The target is acetyl-CoA acetyltransferase from Thermobacillus, possibly a single domain of it.

Target sequence: MEKQPKVIYRADSTAAESLRSMKKRLCEICDMYAGRMVRVQTMDGGVYDGIIRHHEGCILYLELDAPGYRAFWNPFVPFNPYYNTILPLVLYELLVISLLS

Starting minibinder sequence: SLFDEIEDVIDEIEKNPEKAPELDKKYDELMDRLEDIMEEALKNEGEAKELLEEFVAFNFKNISRLRRMAQIYGPEGVHHLKRNMRIVEKFMGL

Co-folded model of the target and the binder:
């Protein structure tokens, strides 16, 4: 058996297993339902309707169907249509994903 | 503490979105300092554990605010979110 890497931090093992399982399942959902309209509910009580575009690591990129959300953002940052309509969501903050179509 | 300073920057961005370019730079500088401290703490397992636990708690406490920063800044805000989560996952073994 190869010597294991030196561990310098370990979350509670149950919590870490739950997060790894959650990430795996959510990544699979993001792949399976790419292009579909969904409703995402987050732990802080947010509700977002949008299209699953892709994911990168633990970040889901949801395309919002209501770009008015960006109407209140900072006018001093150059406008980028991709980033003004894409909401990055961390997989670990997700509670519910519902298929709308 | 450094985490308090980082939270103060997030608070300031929320209160003064017109200052976001200046505050984005300050956020990046504070995160650079945090990473340096974390790398130095790796030489002492006890210090690294405590600092990592605080960083994980900070990220989950502030996750919606960090997401809103990504909406405000565009690419720079996404960079901050990605950087934070990359560090969390690396040190939690995710």
């Amino acid at each position: 058996m190869e010597k294991q890497p030196k561990v310098i931090y370990r979350a509670d093992s149950t919590a870490a297993e739950s997060l790894r399982s959650m990430k795996k399942r959510l990544c699979e959902i993001c792949d399976m339902y790419a292009g579909r309209m969904v409703r995402v509910q987050t732990m802080d009580g947010g509700v977002y309707d949008g299209i699953i575009r892709h994911h990168e690591g633990c970040i889901l990129y949801l395309e919002l169907d209501a770009p008015g959300y960006r109407a209140f953002w900072n006018p001093f940052v150059p406008f980028n249509p991709y980033y003004n309509t894409i909401l990055p969501l961390v997989l670990y903050e997700l509670l519910v994903i519902s298929l709308l179509s | 503490s450094l985490f308090d300073e980082i939270e103060d920057v997030i608070d300031e961005i929320e209160k003064n979105p017109e200052k976001a370019p200046e505050l984005d730079k300050k956020y990046d500088e504070l995160m650079d300092r945090l990473e340096d401290i974390m790398e130095e703490a790796l030489k002492n397992e006890g210090e690294a554990k405590e600092l990592l636990e605080e960083f994980v708690a900070f990220n989950f406490k502030n996750i919606s605010r960090l997401r809103r920063m990504a909406q405000i800044y565009g690419p720079e805000g996404v960079h901050h979110l990605k950087r934070n989560m990359r560090i969390v996952e690396k040190f939690m073994g995710l």

All structures and binding changes described here are computational predictions, not experimental observations.

What does F60->Y, in the binder's third helix, do to predicted binding?

Result: Predicted affinity falls. F60 rests against the target's Y92, whereas the tyrosine only grazes target M43, and the binder's M85 and E18 lose touch with target Y92 and F76, respectively. The added hydroxyl probably suits this spot less well than a plain nonpolar ring.

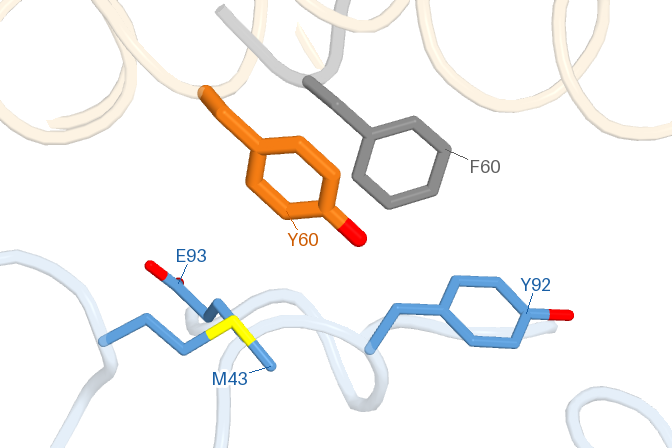
F60->Y near target M43, Y92 and E93, with the old side chain in gray, the new one in orange and target residues in blue. Dashes in these pictures mark polar contacts in a single prediction; only those that persist from model to model count as bonds in the text.

How does M85->F, in the binder's fourth helix, compare with the parent sequence?

Result: Predicted binding is about the same, so the parent stays. M85 lies across the target's C58, V90 and Y92. Phenylalanine keeps only V90, while the binder's F60 picks up target E93. The site appears to tolerate either hydrophobic side chain.

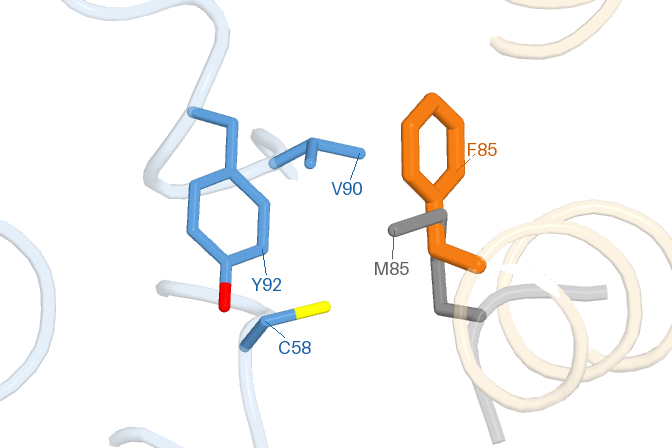
M85->F with target C58, V90 and Y92.

What happens with L42->K in the binder's second helix?

Result: The mutation is computed to be roughly neutral and is not kept. L42 only brushes the target's I8, and lysine finds no lasting partner. Binder M85 also loses target Y92, at no evident cost. Position 42 seems too peripheral for the new charge to matter much.

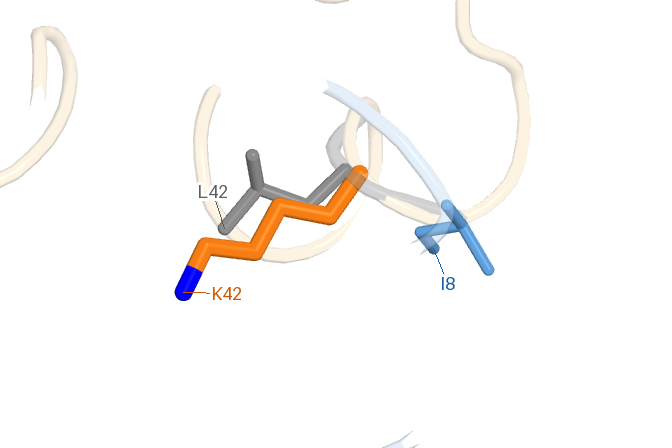
L42->K near target I8, with the old binder overlaid on the new pose.

How does L94->R, at the binder's C-terminus, fare?

Result: This candidate is a far poorer predicted binder. L94 nestles against the target's L19 and Y92, but the arginine version cannot be placed reliably, so its contacts are unknown. A charged group is probably a bad match for this nonpolar patch, particularly with the target's positive R20 nearby.

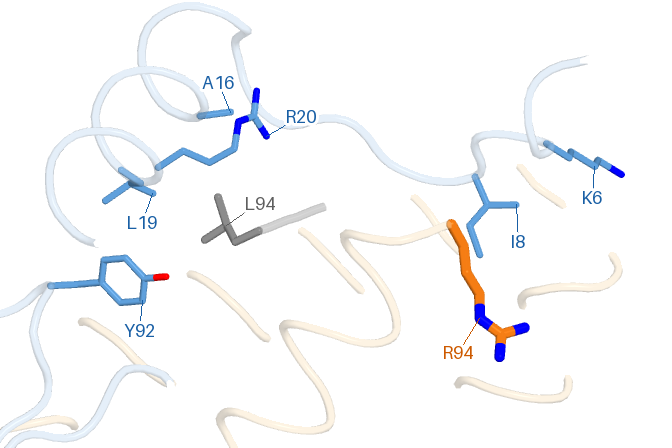
L94->R with target K6, I8, A16, L19, R20 and Y92, the variant overlaid on the earlier design's pose.

What is the effect of R67->K in the binder's third helix?

Result: The candidate underperforms in silico. R67 forms salt bridges with the target's D44 and E93, hydrogen-bonds to Y48 and lies along L87, P88 and L89. With lysine, the binding pose is uncertain. Charge alone is evidently insufficient: arginine's broad guanidinium group can engage several partners at once, which a single amino group probably cannot match.

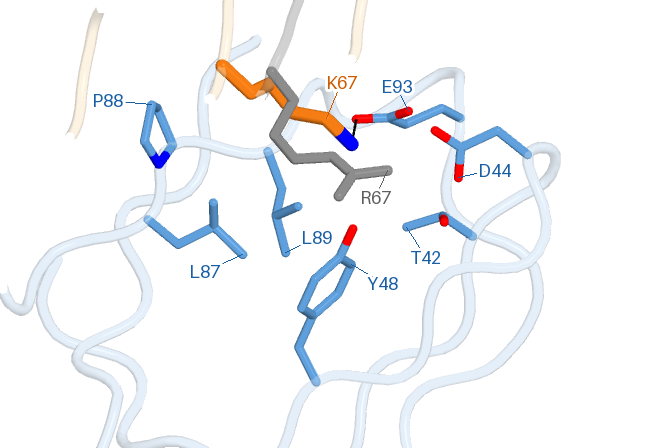
R67->K with target T42, D44, Y48, L87, P88, L89 and E93.

What follows from I63->E, one turn earlier in the same helix?

Result: The mutation is computed to be unfavorable. I63 sits against the target's V90 and E93, and no dependable pose emerges for glutamate. It would remove a hydrophobic partner for V90 and set a negative charge beside E93, either of which could explain the decline.

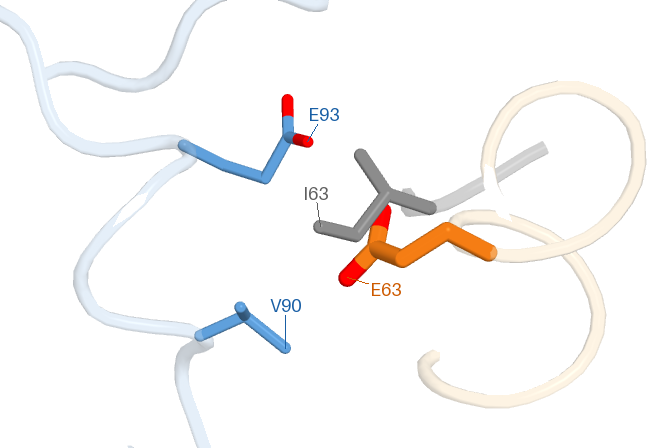
I63->E with target V90 and E93.

How does the binder respond to L81->F in its fourth helix?

Result: Predicted affinity drops. L81 fits among the target's I59, P88 and V90, all nonpolar strand residues. The phenylalanine candidate has no trustworthy pose. Since both side chains are hydrophobic, the likely problem is the ring's size and flat shape.

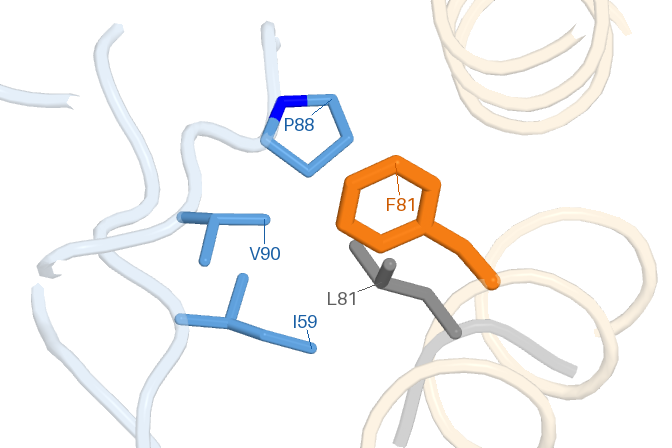
L81->F with target I59, P88 and V90.

What does F60->L do in the binder's third helix?

Result: It gives a poorer predicted binder. Leucine holds no consistent contact where phenylalanine meets the target's Y92, and binder M85 loses Y92 too. With tyrosine also falling short, the position seems to need both the reach of a ring and a wholly nonpolar tip.

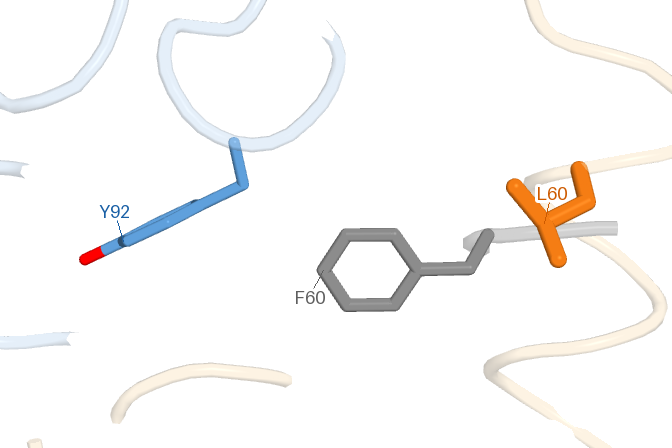
F60->L with target Y92.

How does E89->Q, in the binder's fourth helix, affect the prediction?

Result: Predicted affinity falls. E89 forms a salt bridge with the target's K23, lies against C58 and Y92, and hydrogen-bonds to Y92. The glutamine candidate's placement is unreliable. Glutamine has almost the same shape but no charge, which points to the salt bridge as an important loss.

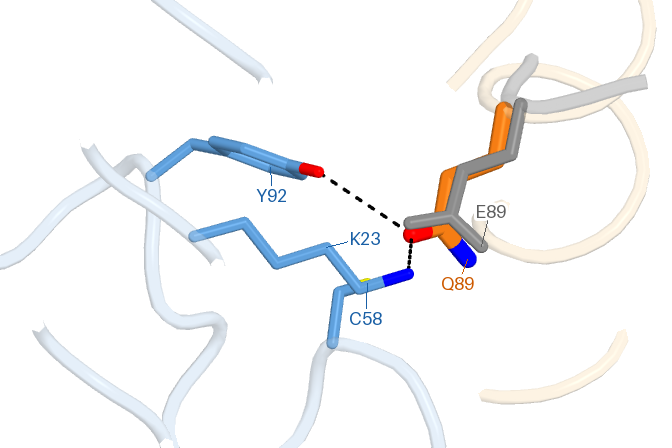
E89->Q with target K23, C58 and Y92.

And what about E89->Y?

Result: This mutation is computed to be strongly unfavorable, and it leaves the pose unresolved. Tyrosine can hydrogen-bond, but it cannot replace glutamate's charge pairing with the target's K23. Its bulk may also crowd target C58 and Y92.

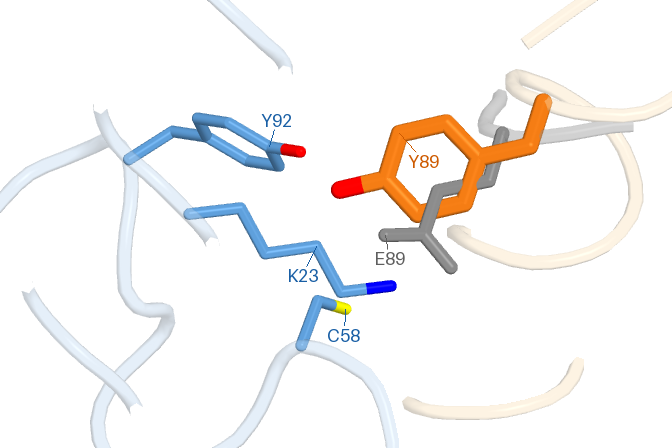
E89->Y with target K23, C58 and Y92.

What comes of P21->K in the binder's second helix?

Result: The candidate outperforms in silico and becomes the parent sequence. P21 only grazes the target's F76, and lysine makes no persistent contact here, so local contacts do not explain the gain. Elsewhere, binder S64 gains a hydrogen bond to target E93, and binder R68 a salt bridge to target D44. Meanwhile binder R67, V78 and M85 lose contact with target L87, Y83 and Y92, respectively. Removing a proline may relax the helix and let the binder seat itself a little differently.

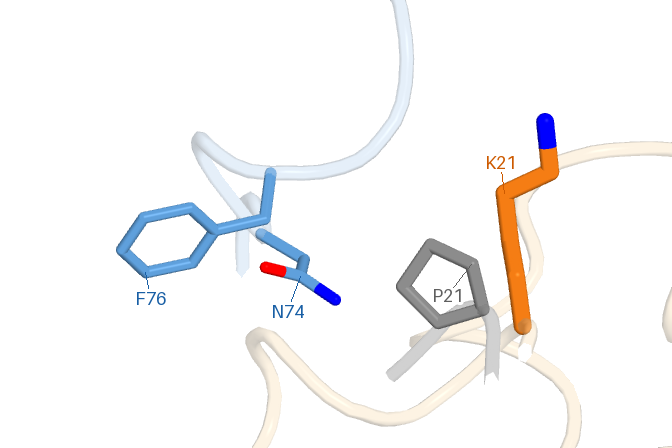
P21->K with target N74 and F76.

With K21 in place, how does the binder's E89->A fare?

Result: Predicted affinity falls sharply, and the model cannot settle on a pose. Alanine offers neither a salt bridge to the target's K23 nor a hydrogen bond to Y92, and it is probably too short to fill the space by C58.

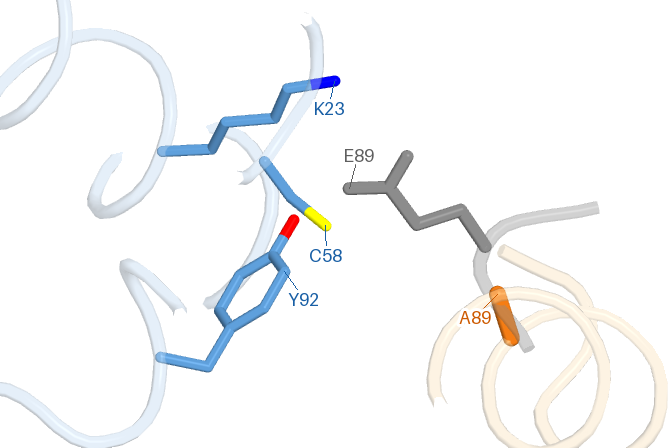
E89->A with target K23, C58 and Y92.

What does E89->N do on the same parent?

Result: The candidate is a much poorer predicted binder. Asparagine keeps the hydrogen bond to the target's Y92 but loses the K23 salt bridge and the close fit against C58 and Y92. That hydrogen bond apparently cannot make up for the missing charge and length.

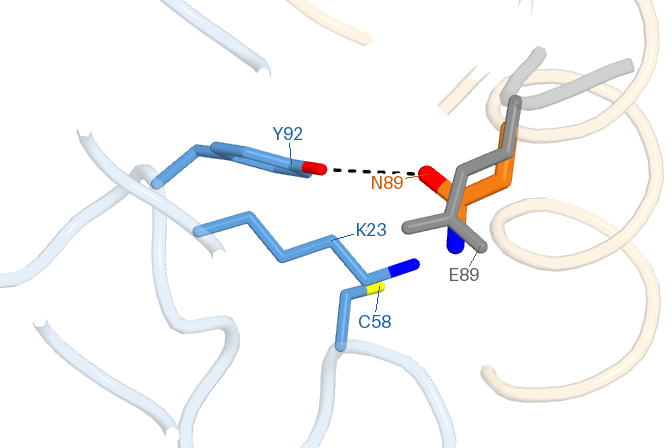
E89->N with target K23, C58 and Y92.

How does L81->F perform in the binder carrying K21?

Result: It underperforms badly in silico. In this parent, L81 touches the target's I59 and V90, and phenylalanine again leaves the pose in doubt. The rearranged interface seems to have no more room for a ring than the original does.

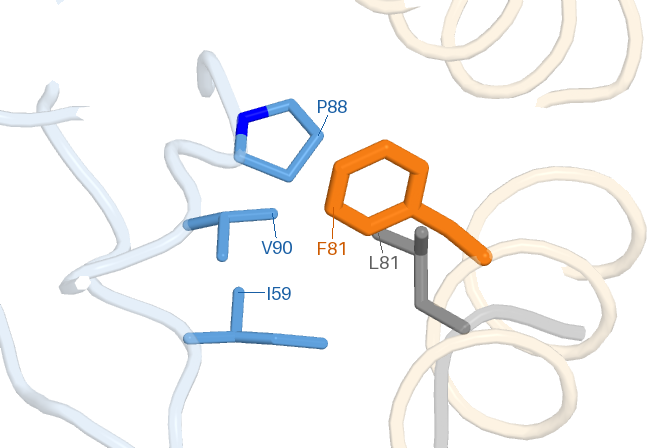
L81->F with target I59, P88 and V90.

What is the outcome of Q71->V in the binder's third helix?

Result: Predicted affinity rises, and the parent sequence now carries both K21 and V71. Q71 lies against the target's L87 and P88, while valine keeps P88 and meets W73 instead of L87. Binder M85 regains target Y92, though the backbone hydrogen bond from binder P17 to target N74 disappears. A compact hydrophobic side chain plausibly suits the tryptophan and proline rings better than a polar amide does.

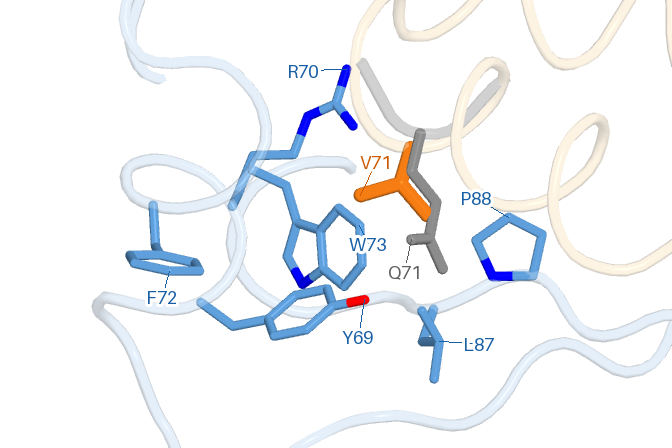
Q71->V with target Y69, R70, F72, W73, L87 and P88.

What happens if the binder then takes V71->G?

Result: The mutation is computed to be highly unfavorable. Glycine gives up the target's W73 and P88, only skimming F72 and Y83, and the binder shifts position. Its F60 and I63 lose target Y92 and its S64 loses the hydrogen bond to target E93, although its M85 gains target V90. Valine's side chain likely helps hold the helix in place, and glycine may also make the helix less stable.

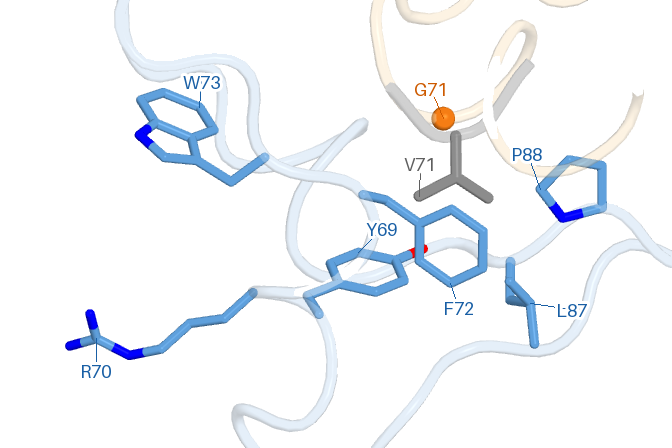
V71->G with target Y69, R70, F72, W73, L87 and P88.

How does G74->E, in the loop between the binder's third and fourth helices, compare?

Result: Predicted affinity drops steeply. G74 lightly touches the target's Y83, and glutamate just reaches target R70 and I86. Binder R67 gains target L87, and binder V71 gains target T85 and L87. However, binder I63 loses target Y92, and binder S64 loses target D44 and its hydrogen bond to E93. The turn may depend on backbone angles that glycine adopts easily, so a replacement could disturb the adjoining helix.

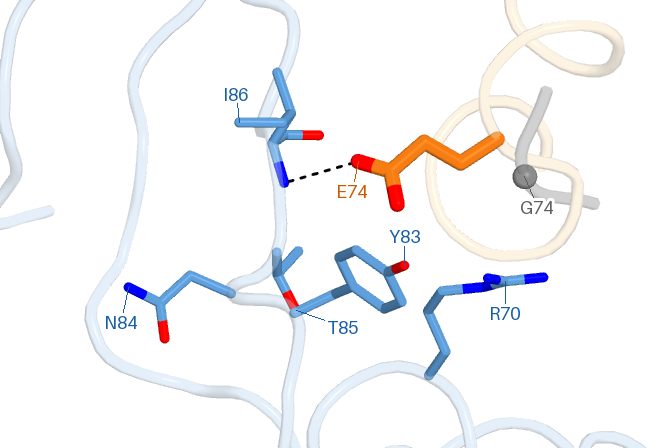
G74->E with target R70, Y83, N84, T85 and I86.

What does the binder's E89->L do alongside K21 and V71?

Result: It makes a far poorer predicted binder, with no credible pose. Leucine could in principle lie against the target's C58 and Y92, but it can neither pair with K23 nor hydrogen-bond to Y92. Every replacement tried here removes the negative charge, the likeliest common reason they all fare worse.

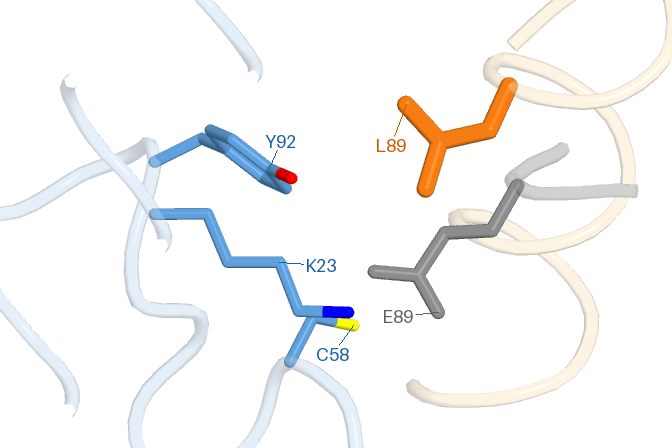
E89->L with target K23, C58 and Y92.

How does L81->F fare in the binder carrying K21 and V71?

Result: The candidate underperforms by a wide margin in silico. Leucine still sits against the target's I59 and V90, and phenylalanine still yields no reliable placement. The same direction of change in three different parents suggests that the ring is a poor fit for this site itself.

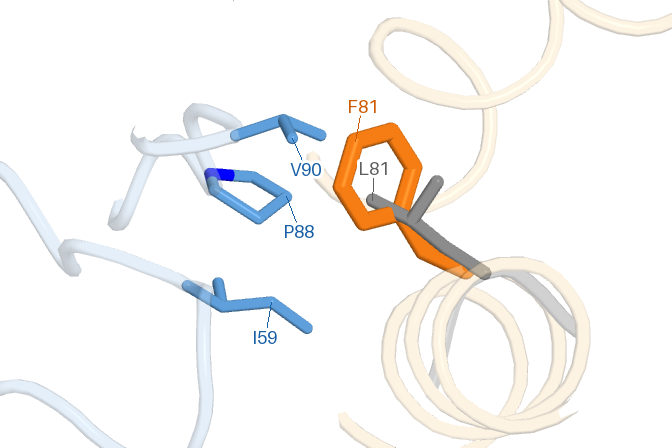
L81->F with target I59, P88 and V90.

The best design overall carries P21->K and Q71->V. It is a far better predicted binder than the starting sequence, and its interface is modelled with confidence. In this model, the binder's K21 also rests against the target's F76.

Final sequence: SLFDEIEDVIDEIEKNPEKAKELDKKYDELMDRLEDIMEEALKNEGEAKELLEEFVAFNFKNISRLRRMAVIYGPEGVHHLKRNMRIVEKFMGL

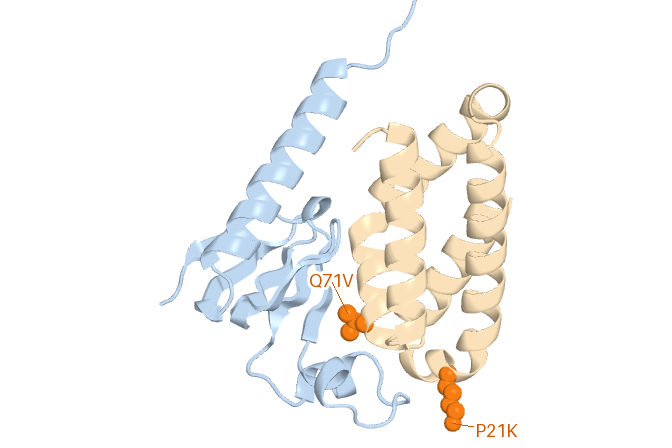
The whole final complex, with the target in pale blue, the binder in pale orange and the side chains that differ from the start as orange spheres.

For this target, the predictions favor a binder that combines specific charge pairs with closely fitted hydrophobic side chains, mostly on its third and fourth helices. They favor arginine at binder position 67, engaging target D44, E93 and Y48, and glutamate at 89, engaging target K23 and Y92. In the model, binder S64, R68 and K82 add polar links to target E93, D44 and E56, respectively, though none is tested by mutation.

Among the nonpolar positions, the predictions favor phenylalanine at binder 60 against target Y92, isoleucine at 63 against V90 and Y92, valine at 71 against W73 and P88, leucine at 81 against I59 and V90, and leucine at 94 against L19 and Y92. Away from the main contacts, glycine is preferred to glutamate at 74, and lysine to proline at 21. Binder position 85 accepts methionine or phenylalanine, and 42 accepts leucine or lysine.

The changes to avoid, by these predictions, are removing the charge at 89, swapping arginine for lysine at 67, introducing charge at 63 or 94, forcing a ring into 81, using tyrosine or leucine at 60, and stripping the side chain from 71.